# Fitting an antibody to a heavy-metal-associated domain

An aspartate stands between two cysteines, in a loop that runs into a helix. Around it lies the site studied here, on a heavy-metal-associated domain-containing protein from Acidithiobacillus. The binder is an antibody Fv.

Target sequence: MVHAASATSIFKVPSMSCGDKACETAIYIALHRMPGVEHIRIDDMKRTVTVTYDSKKMSAPVLLRTFQRIGYPASLVHG

Starting antibody: VH: DVQLKQSGPGLVQPSQSLSITCTVSGFSLSTSVIHWVRQSPGKGLEWLGVILPAGMTLYNAAFISRLTISKDNSKSQVFFKMNSLQANDTGIYYCGRTEGRSGIAYWGQGTSVTVSS VL: DIQMTQTTSSLSASLGDRVTISCRASQDIENRLNWYQQKPDGTVKLLIYYASNLQSGVPSRFSGSGSGTDYSLTISNLEQEDIATYFCQQGEGLPLTFGGGTKLEIK

Computed backbone of the complex, before any changes:
């Protein structure tokens, strides 16, 4: 098992509201269920979500579509 | 002009269900976060749950077994249903919309609910 | 659950006064603190979000301050229309929770 296949992508999520844990919880639940997702960091003040994932199982384009599907459209900033 | 208008019965028999419809205008429900909050003499203001833009729901654990929140984006309506009401469920029930980085910026007028014995 | 405490349940003040309403959280809520005004008719309005930001359309005589576990709402130059009950609410954790409220009356 090669851990070197991990990738990190940073997403900007403009519609994420501040001061409301519901947004963070919803995004976490949706991403956590995706194959290959290893770690999720949400910064509601910066409106960013950082995802670490197994690049053999997951990709930034699939993650972008997931954000769209759950109603929090995102753009890729890094990764 | 943002508005949330609530309708539903004010008097409910014990063990019956409460249904409230929150009809919204001045914004798109499909991109909105809608919370439900009640106010009761015994517990004050309590958060009940939320429905998110794509229809995902999150509930207060104390209510999850008897509460369902749903919506119809094309009708601009959010539906609140709570089963098995008892006397301590008497109170005022509100729907409310989050705006941007704020808390619940817009509130419905409230639905006064009395559970008679 | 995060408990929100408003130790003063009611408060009387004169027109023109400056009043301060306190709110304490049971743990650090990192400024995720909102203030609401509930008028006697049940109408609820957001005043302050994220501890200190004034909501659009709210008079500048309202201000919020604090950090960590201790927060305050200040109303300067009190007016008749400020008769209401004031609630704090934390947004750091689910369930969202509210303080018990502080009822403000003009004497």
């Amino acid at each position: 098992m090669v851990h070197a296949a991990s990738a990190t992508s940073i997403f900007k999520v403009p519609s994420m509201s501040c001061g409301d844990k519901a947004c963070e919880t919803a995004i976490y639940i949706a991403l956590h269920r995706m194959p290959g997702v290893e770690h999720i960091r949400i910064d509601d003040m910066k409106r960013t979500v950082t995802v670490t994932y197994d690049s053999k199982k997951m990709s930034a384009p699939v993650l972008l579509r997931t954000f769209q599907r759950i109603g929090y459209p995102a753009s890729l900033v890094h990764g | 002009d943002v508005q949330l208008k609530q309708s539903g019965p004010g008097l409910v028999q014990p063990s019956q269900s409460l249904s409230i419809t929150c009809t919204v205008s001045g914004f798109s429900l499909s991109t909105s976060v809608i919370h439900w909050v009640r106010q009761s003499p015994g517990k004050g203001l309590e958060w009940l749950g939320v429905i998110l833009p794509a229809g995902m729901t999150l509930y207060n654990a104390a209510f999850i077994s008897r509460l369902t929140i749903s919506k119809d984006n094309s009708k601009s309506q959010v539906f609140f249903k709570m089963n098995s009401l008892q006397a301590n469920d008497t109170g005022i029930y509100y729907c409310g919309r989050t705006e941007g980085r704020s808390g619940i910026a817009y509130w419905g007028q409230g639905t006064s609910v009395t559970v008679s014995s | 659950d995060i408990q929100m405490t408003q130790t003063t349940s009611s408060l009387s003040a004169s027109l023109g006064d400056r009043v301060t309403i306190s709110c304490r959280a049971s743990q650090d809520i990192e400024n995720r603190l909102n203030w609401y005004q509930q008028k006697p008719d049940g109408t609820v309005k957001l005043l302050i979000y994220y501890a200190s930001n004034l909501q659009s359309g709210v008079p500048s005589r309202f201000s919020g301050s604090g950090s960590g576990t201790d927060y305050s709402l200040t109303i300067s130059n009190l007016e008749q229309e400020d008769i209401a009950t004031y609630f704090c609410q934390q947004g750091e954790g689910l369930p969202l929770t509210f303080g018990g409220g502080t009822k403000l009356e003009i004497k």

The structures and binding effects described here are computed predictions rather than measurements. Heavy- and light-chain residues carry the prefixes H: and L:, target residues have none, and numbering is sequential along each chain.

In the starting design, which is the first lead, that aspartate, D20, forms a hydrogen bond with H:H35. CDR-H2 covers the helix from A22 to I29 and reaches I70 and Y72. CDR-L3 meets K21 and T25, while H:R101, L:R32 and L:Y50 gather around D44 and M45.

## H:P53I/H:G100I/L:L94F

This design is predicted to bind more weakly than the start. H:I53 rests against G71 where proline met Y72, H:I100 reaches S15, and L:F94 adds A22 to leucine's contacts with K21 and T25. However, the H:H35 hydrogen bond to D20 disappears, suggesting that the added bulk disturbs the fit.

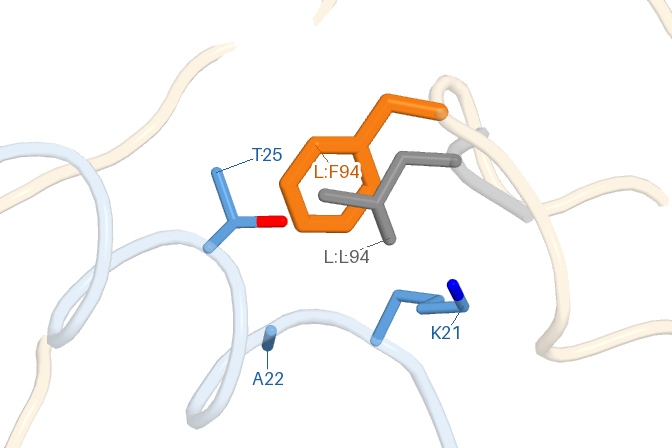
L:L94F beside K21, A22 and T25, with the old side chain gray, the new one orange and target residues blue. Here and below, any dashes link polar atoms that lie close in one sampled model; only those that persist from model to model count as bonds in the text.

## H:A54N/L:N34V

The pair is expected to hurt. H:A54 lies against I70, a nonpolar neighbor that may suit asparagine less well, while L:N34 has no stable target contact. The variant cannot be placed reliably, so the cause remains open.

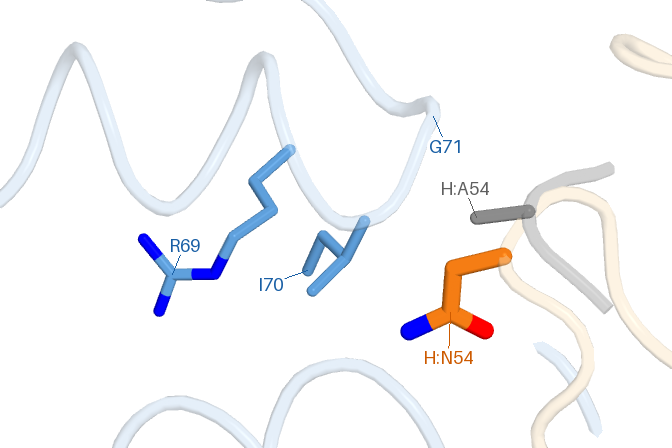
H:A54N near R69, I70 and G71.

## H:L52M/L:Y50F/L:L94S

Much weaker binding is predicted. The original residues touch A26, M45 and the K21/T25 pair, respectively, and the new arrangement is uncertain. Serine removes most of the nonpolar surface at L:94, a plausible cost, although the two milder changes may contribute.

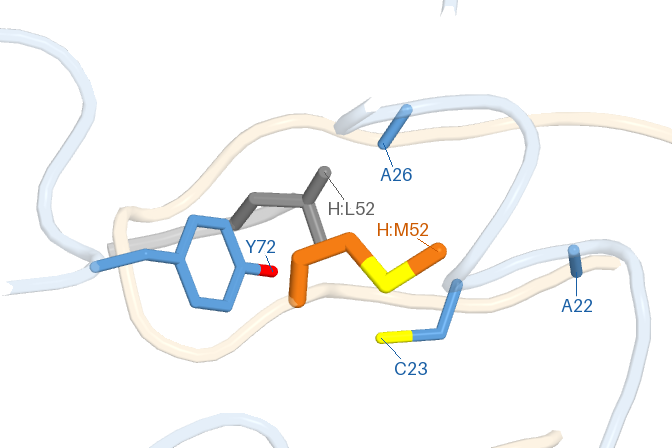
H:L52M among A22, C23, A26 and Y72.

## H:L58H/L:R32H/L:L94N

These changes are predicted to be very harmful, and no dependable binding geometry emerges. Two leucines that flank T25 become polar, and the arginine paired with D44 becomes a shorter, mostly neutral histidine. Both hydrophobic contact and charge pairing probably suffer.

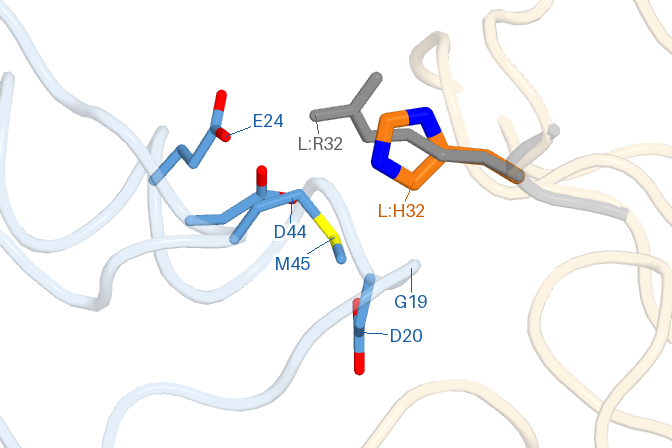
L:R32H near D20, E24 and D44, with the variant overlaid on the lead's pose.

## H:A54G/L:G93E/L:L94E

This combination is expected to hurt. It removes the methyl group touching I70 and introduces two glutamates near K21. Their positions are unresolved, but any attraction to the lysine may fail to repay the loss of leucine against K21 and T25.

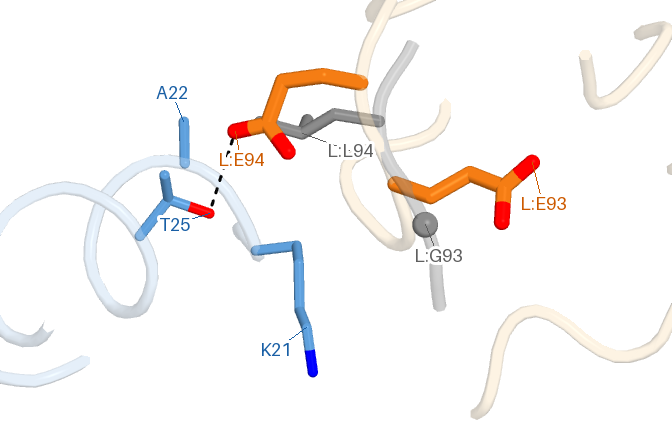
L:G93E/L:L94E beside K21, A22 and T25.

## H:A54W/L:G91D

The design is predicted to bind far more weakly. Tryptophan replaces a small residue against I70, and aspartate replaces a glycine whose backbone hydrogen-bonds to that of K21. Crowding at either position is possible, though the modelled complex is too uncertain to show it.

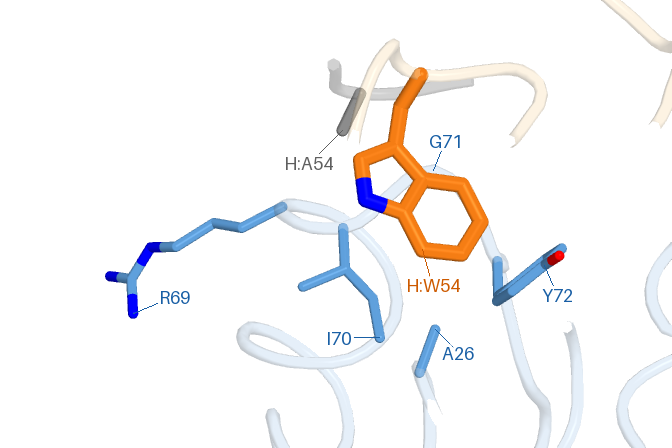
H:A54W near A26, I70, G71 and Y72.

## H:L52M/H:E99Q

The design is predicted to bind more tightly than the start and becomes the current lead. Flexible H:M52 keeps leucine's contact with A26 and also reaches C23. H:Q99, like the glutamate before it, makes no lasting contact, but removing a negative charge may suit a site containing D20 and D44.

Nearby, H:R101 takes over the D44 salt bridge from L:R32, which now hydrogen-bonds to the C18 backbone, and L:Y50 leaves M45. H:L52M also appeared in a design predicted to be much weaker, so the credit belongs to the pair.

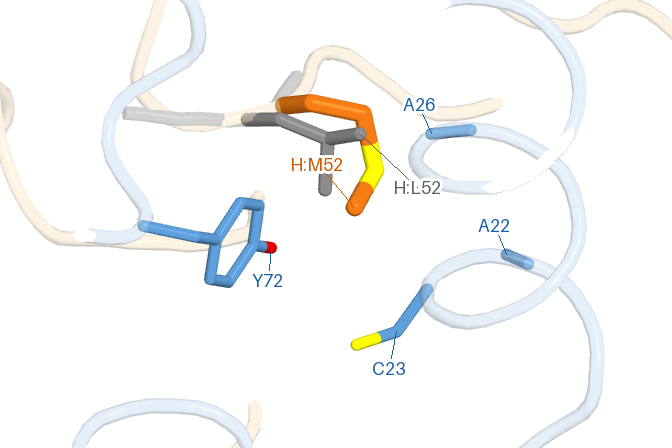
H:L52M with A22, C23, A26 and Y72.

## H:P53N/H:G100H

Relative to the new lead, these changes are predicted to be harmful. H:N53 trades proline's contact with Y72 for a hydrogen bond to the G71 backbone, while H:H100 only grazes S17 and C18. The D44 salt bridge reverts from H:R101 to L:R32. The new hydrogen bond apparently does not cover the losses.

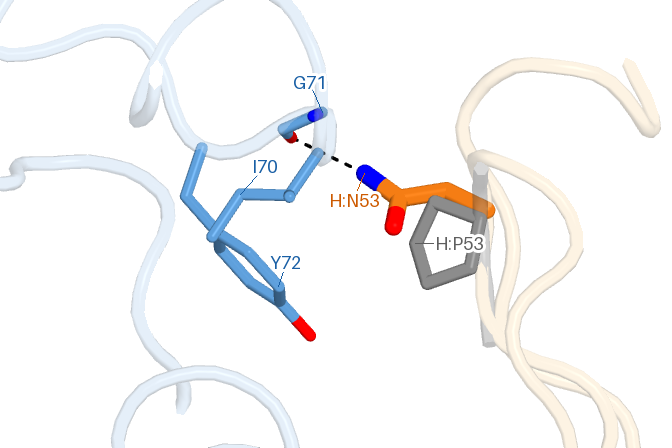
H:P53N beside I70, G71 and Y72.

## H:A54G/H:T57V/L:G93D

These changes are predicted to be helpful, and they join H:L52M/H:E99Q in the current lead. H:G54 exchanges alanine's nonpolar contact with I70 for a hydrogen bond between the two backbones, and H:P53 gains contact with G71. Glycine may let CDR-H2 settle closer.

Neither residue at H:57 engages the target steadily, and L:D93, like glycine, only brushes K21. No change is tested alone, and the earlier design containing H:A54G may have been let down by its light-chain glutamates.

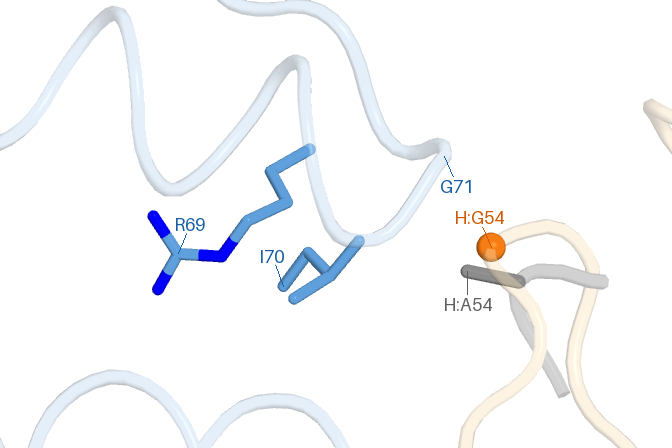
H:A54G near R69, I70 and G71.

## H:G100I/L:I29V/L:N53R

Weaker binding is predicted than for the current lead. H:I100 skims P14, S17 and R47, L:R53 scarcely reaches M45, and L:29 remains without a steady contact. Although H:M52 gains A22, H:R101 loses S17 and yields the D44 salt bridge to L:R32. A branched neighbor may displace the CDR-H3 arginine.

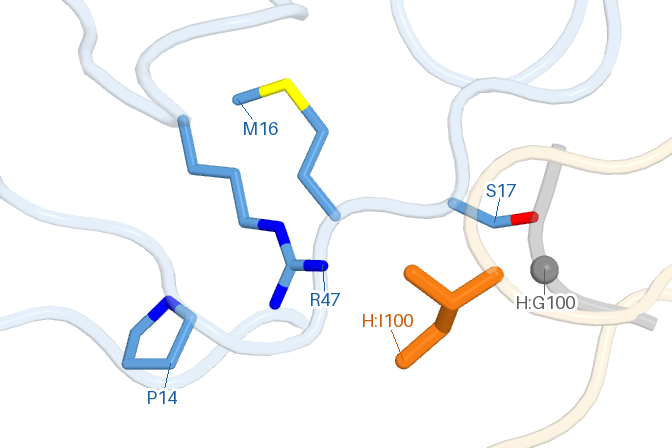
H:G100I near P14, M16, S17 and R47.

## H:G100I/L:Q55A

This pair is expected to hurt. H:I100 leans on S15, whereas glycine lightly touched S17 and G19, and L:55 has no stable contact before or after. H:R101 loses S17 along with its salt bridge and hydrogen bond to D44. Similar losses with different companion changes point toward the isoleucine.

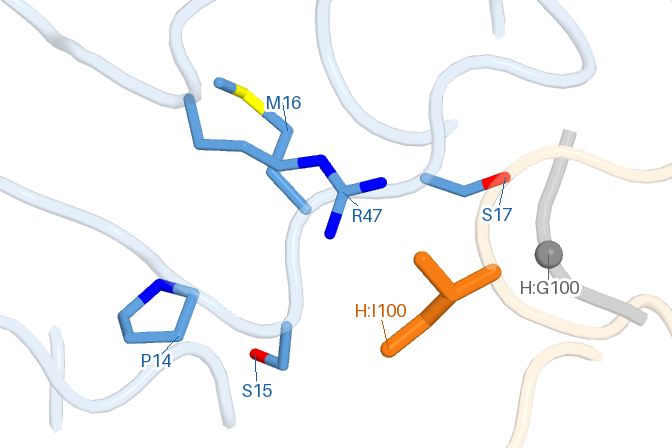
H:G100I beside S15, S17 and R47.

## H:G100A/H:R101F

The design is predicted to bind more weakly. H:R101 lies along S17, G19 and M45 and holds both the side chain and backbone of D44. Phenylalanine cannot make those polar bonds and rests against R47 instead, while H:A100 adds little. Relieving possible repulsion from R47 and restoring light-chain contacts with D44 and M45 seem insufficient compensation.

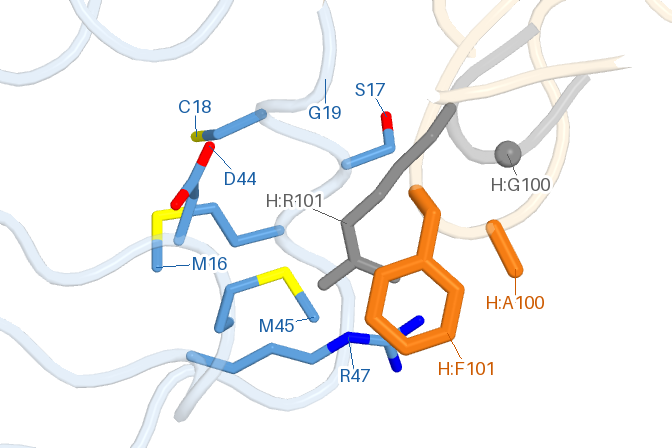
H:G100A/H:R101F among S17, G19, D44, M45 and R47.

## H:P53E/H:G100Q/L:L96Y

Together, these changes are predicted to be harmful. H:E53 hydrogen-bonds to Y72, and L:Y96, replacing a leucine against D20, bonds to that aspartate and the K21 and A22 backbones. H:T98 also bonds to D20, while H:Q100 hardly meets G19.

Against these gains, the H:G54 bond to I70 is lost, as are the contacts of H:M56 with A30 and H:R101 with S17. Polar groups must shed water to enter an interface, so the new bonds may bring little net benefit.

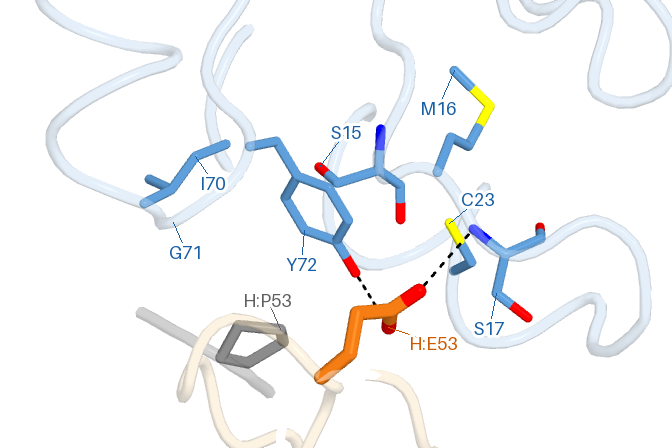
H:P53E near S17, C23, G71 and Y72.

## H:G100I/H:S102L

This CDR-H3 pair is expected to hurt badly. H:I100 contacts S15 and S17, while H:L102 swaps serine's faint contact with G19 for one with C18. Between them, H:R101 loses S17 and both bonds to D44, as the light chain returns to D44 and M45. Two bulky neighbors may distort the arginine's loop.

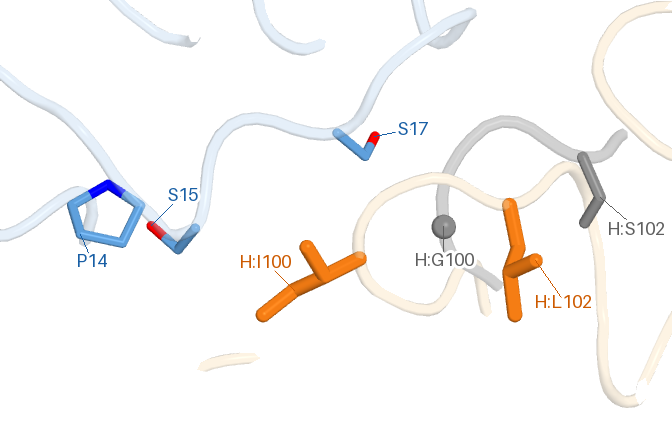
H:G100I/H:S102L with P14, S15 and S17.

## L:L94A/L:L96V

Binding is predicted to be far weaker. In the current lead, L:L94 covers K21, A22 and T25, and L:L96 sits against D20. Shortening both probably leaves gaps at the start of the target helix, although the variant has no trustworthy placement.

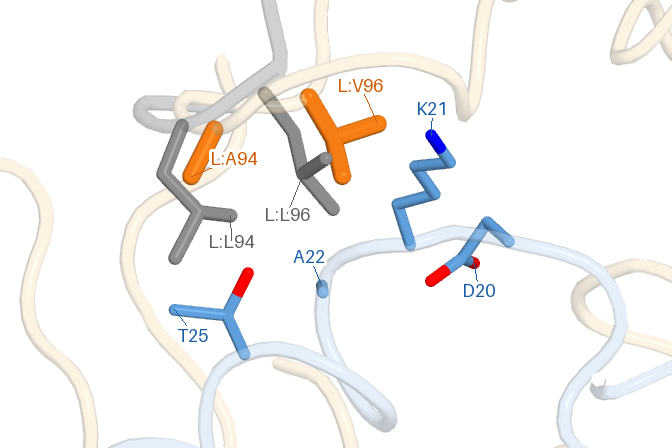
L:L94A/L:L96V beside D20, K21, A22 and T25.

## H:R101L/L:D93P

These changes are predicted to be very harmful. Leucine keeps only M45 among the arginine's partners. L:P93 remains at the fringe of K21, but L:L94 loses its contact with that lysine, perhaps because proline reshapes CDR-L3. New salt bridges from L:E92 to K21 and L:R32 to D44 do not appear to compensate.

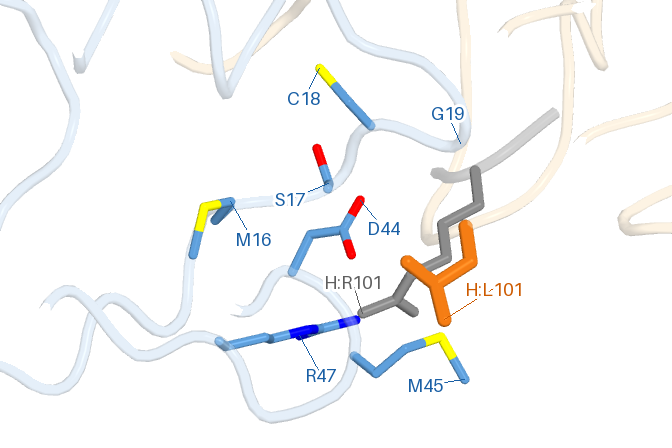
H:R101L among S17, G19, D44, M45 and R47.

## H:L58F/H:R101T/L:L94R

The design is predicted to bind much more weakly, leaving the current lead in place. The two leucines against A22 and T25 give way to a larger ring and a positive charge, the latter near K21. Threonine cannot replace the salt bridge to D44. With the geometry unresolved, these likely costs cannot be separated.

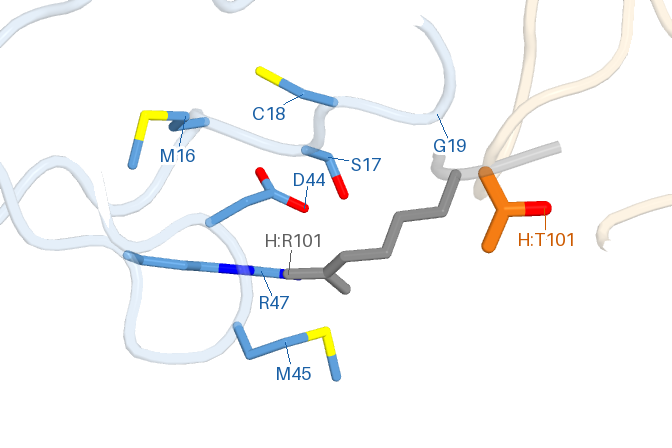
H:R101T near S17, D44, M45 and R47, with the variant superimposed on the lead's pose.

## The resulting antibody

The best design overall carries H:L52M/H:A54G/H:T57V/H:E99Q/L:G93D. It is predicted to bind much more tightly than the start, with moderate confidence in the modelled interface.

Final sequence: VH: DVQLKQSGPGLVQPSQSLSITCTVSGFSLSTSVIHWVRQSPGKGLEWLGVIMPGGMVLYNAAFISRLTISKDNSKSQVFFKMNSLQANDTGIYYCGRTQGRSGIAYWGQGTSVTVSS VL: DIQMTQTTSSLSASLGDRVTISCRASQDIENRLNWYQQKPDGTVKLLIYYASNLQSGVPSRFSGSGSGTDYSLTISNLEQEDIATYFCQQGEDLPLTFGGGTKLEIK

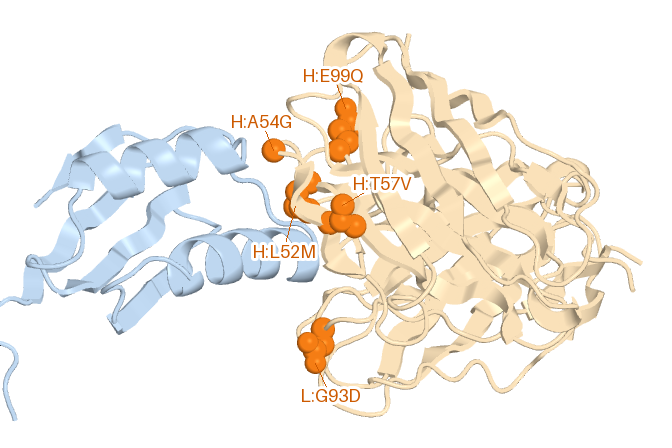
The whole final complex, with the target pale blue, the antibody pale orange and side chains that differ from the start as orange spheres.

## What this target wants from a binder

The predictions favor a nonpolar cover over the helix from K21 to A30, supplied by methionines at H:52 and H:56 and leucines at H:58 and L:94. Beside it, they favor a compact turn, with H:P53 against G71 and Y72 and H:G54 bonded to the I70 backbone.

Polar contacts complete the preferred fit. H:H35 hydrogen-bonds to D20 with L:L96 alongside, L:G91 bonds to the K21 backbone, and L:R32 pairs with E24 in the final model. At H:101, the predictions favor arginine, whose long, charged side chain spans S17, G19 and M45 and pairs with D44.

They argue against enlarging H:G100 or replacing H:P53, H:R101 or L:L94. Every design that does so is predicted to bind more weakly, although each also carries other changes. Extra bulk or hydrogen bonds are not favored when they displace the contacts already in place.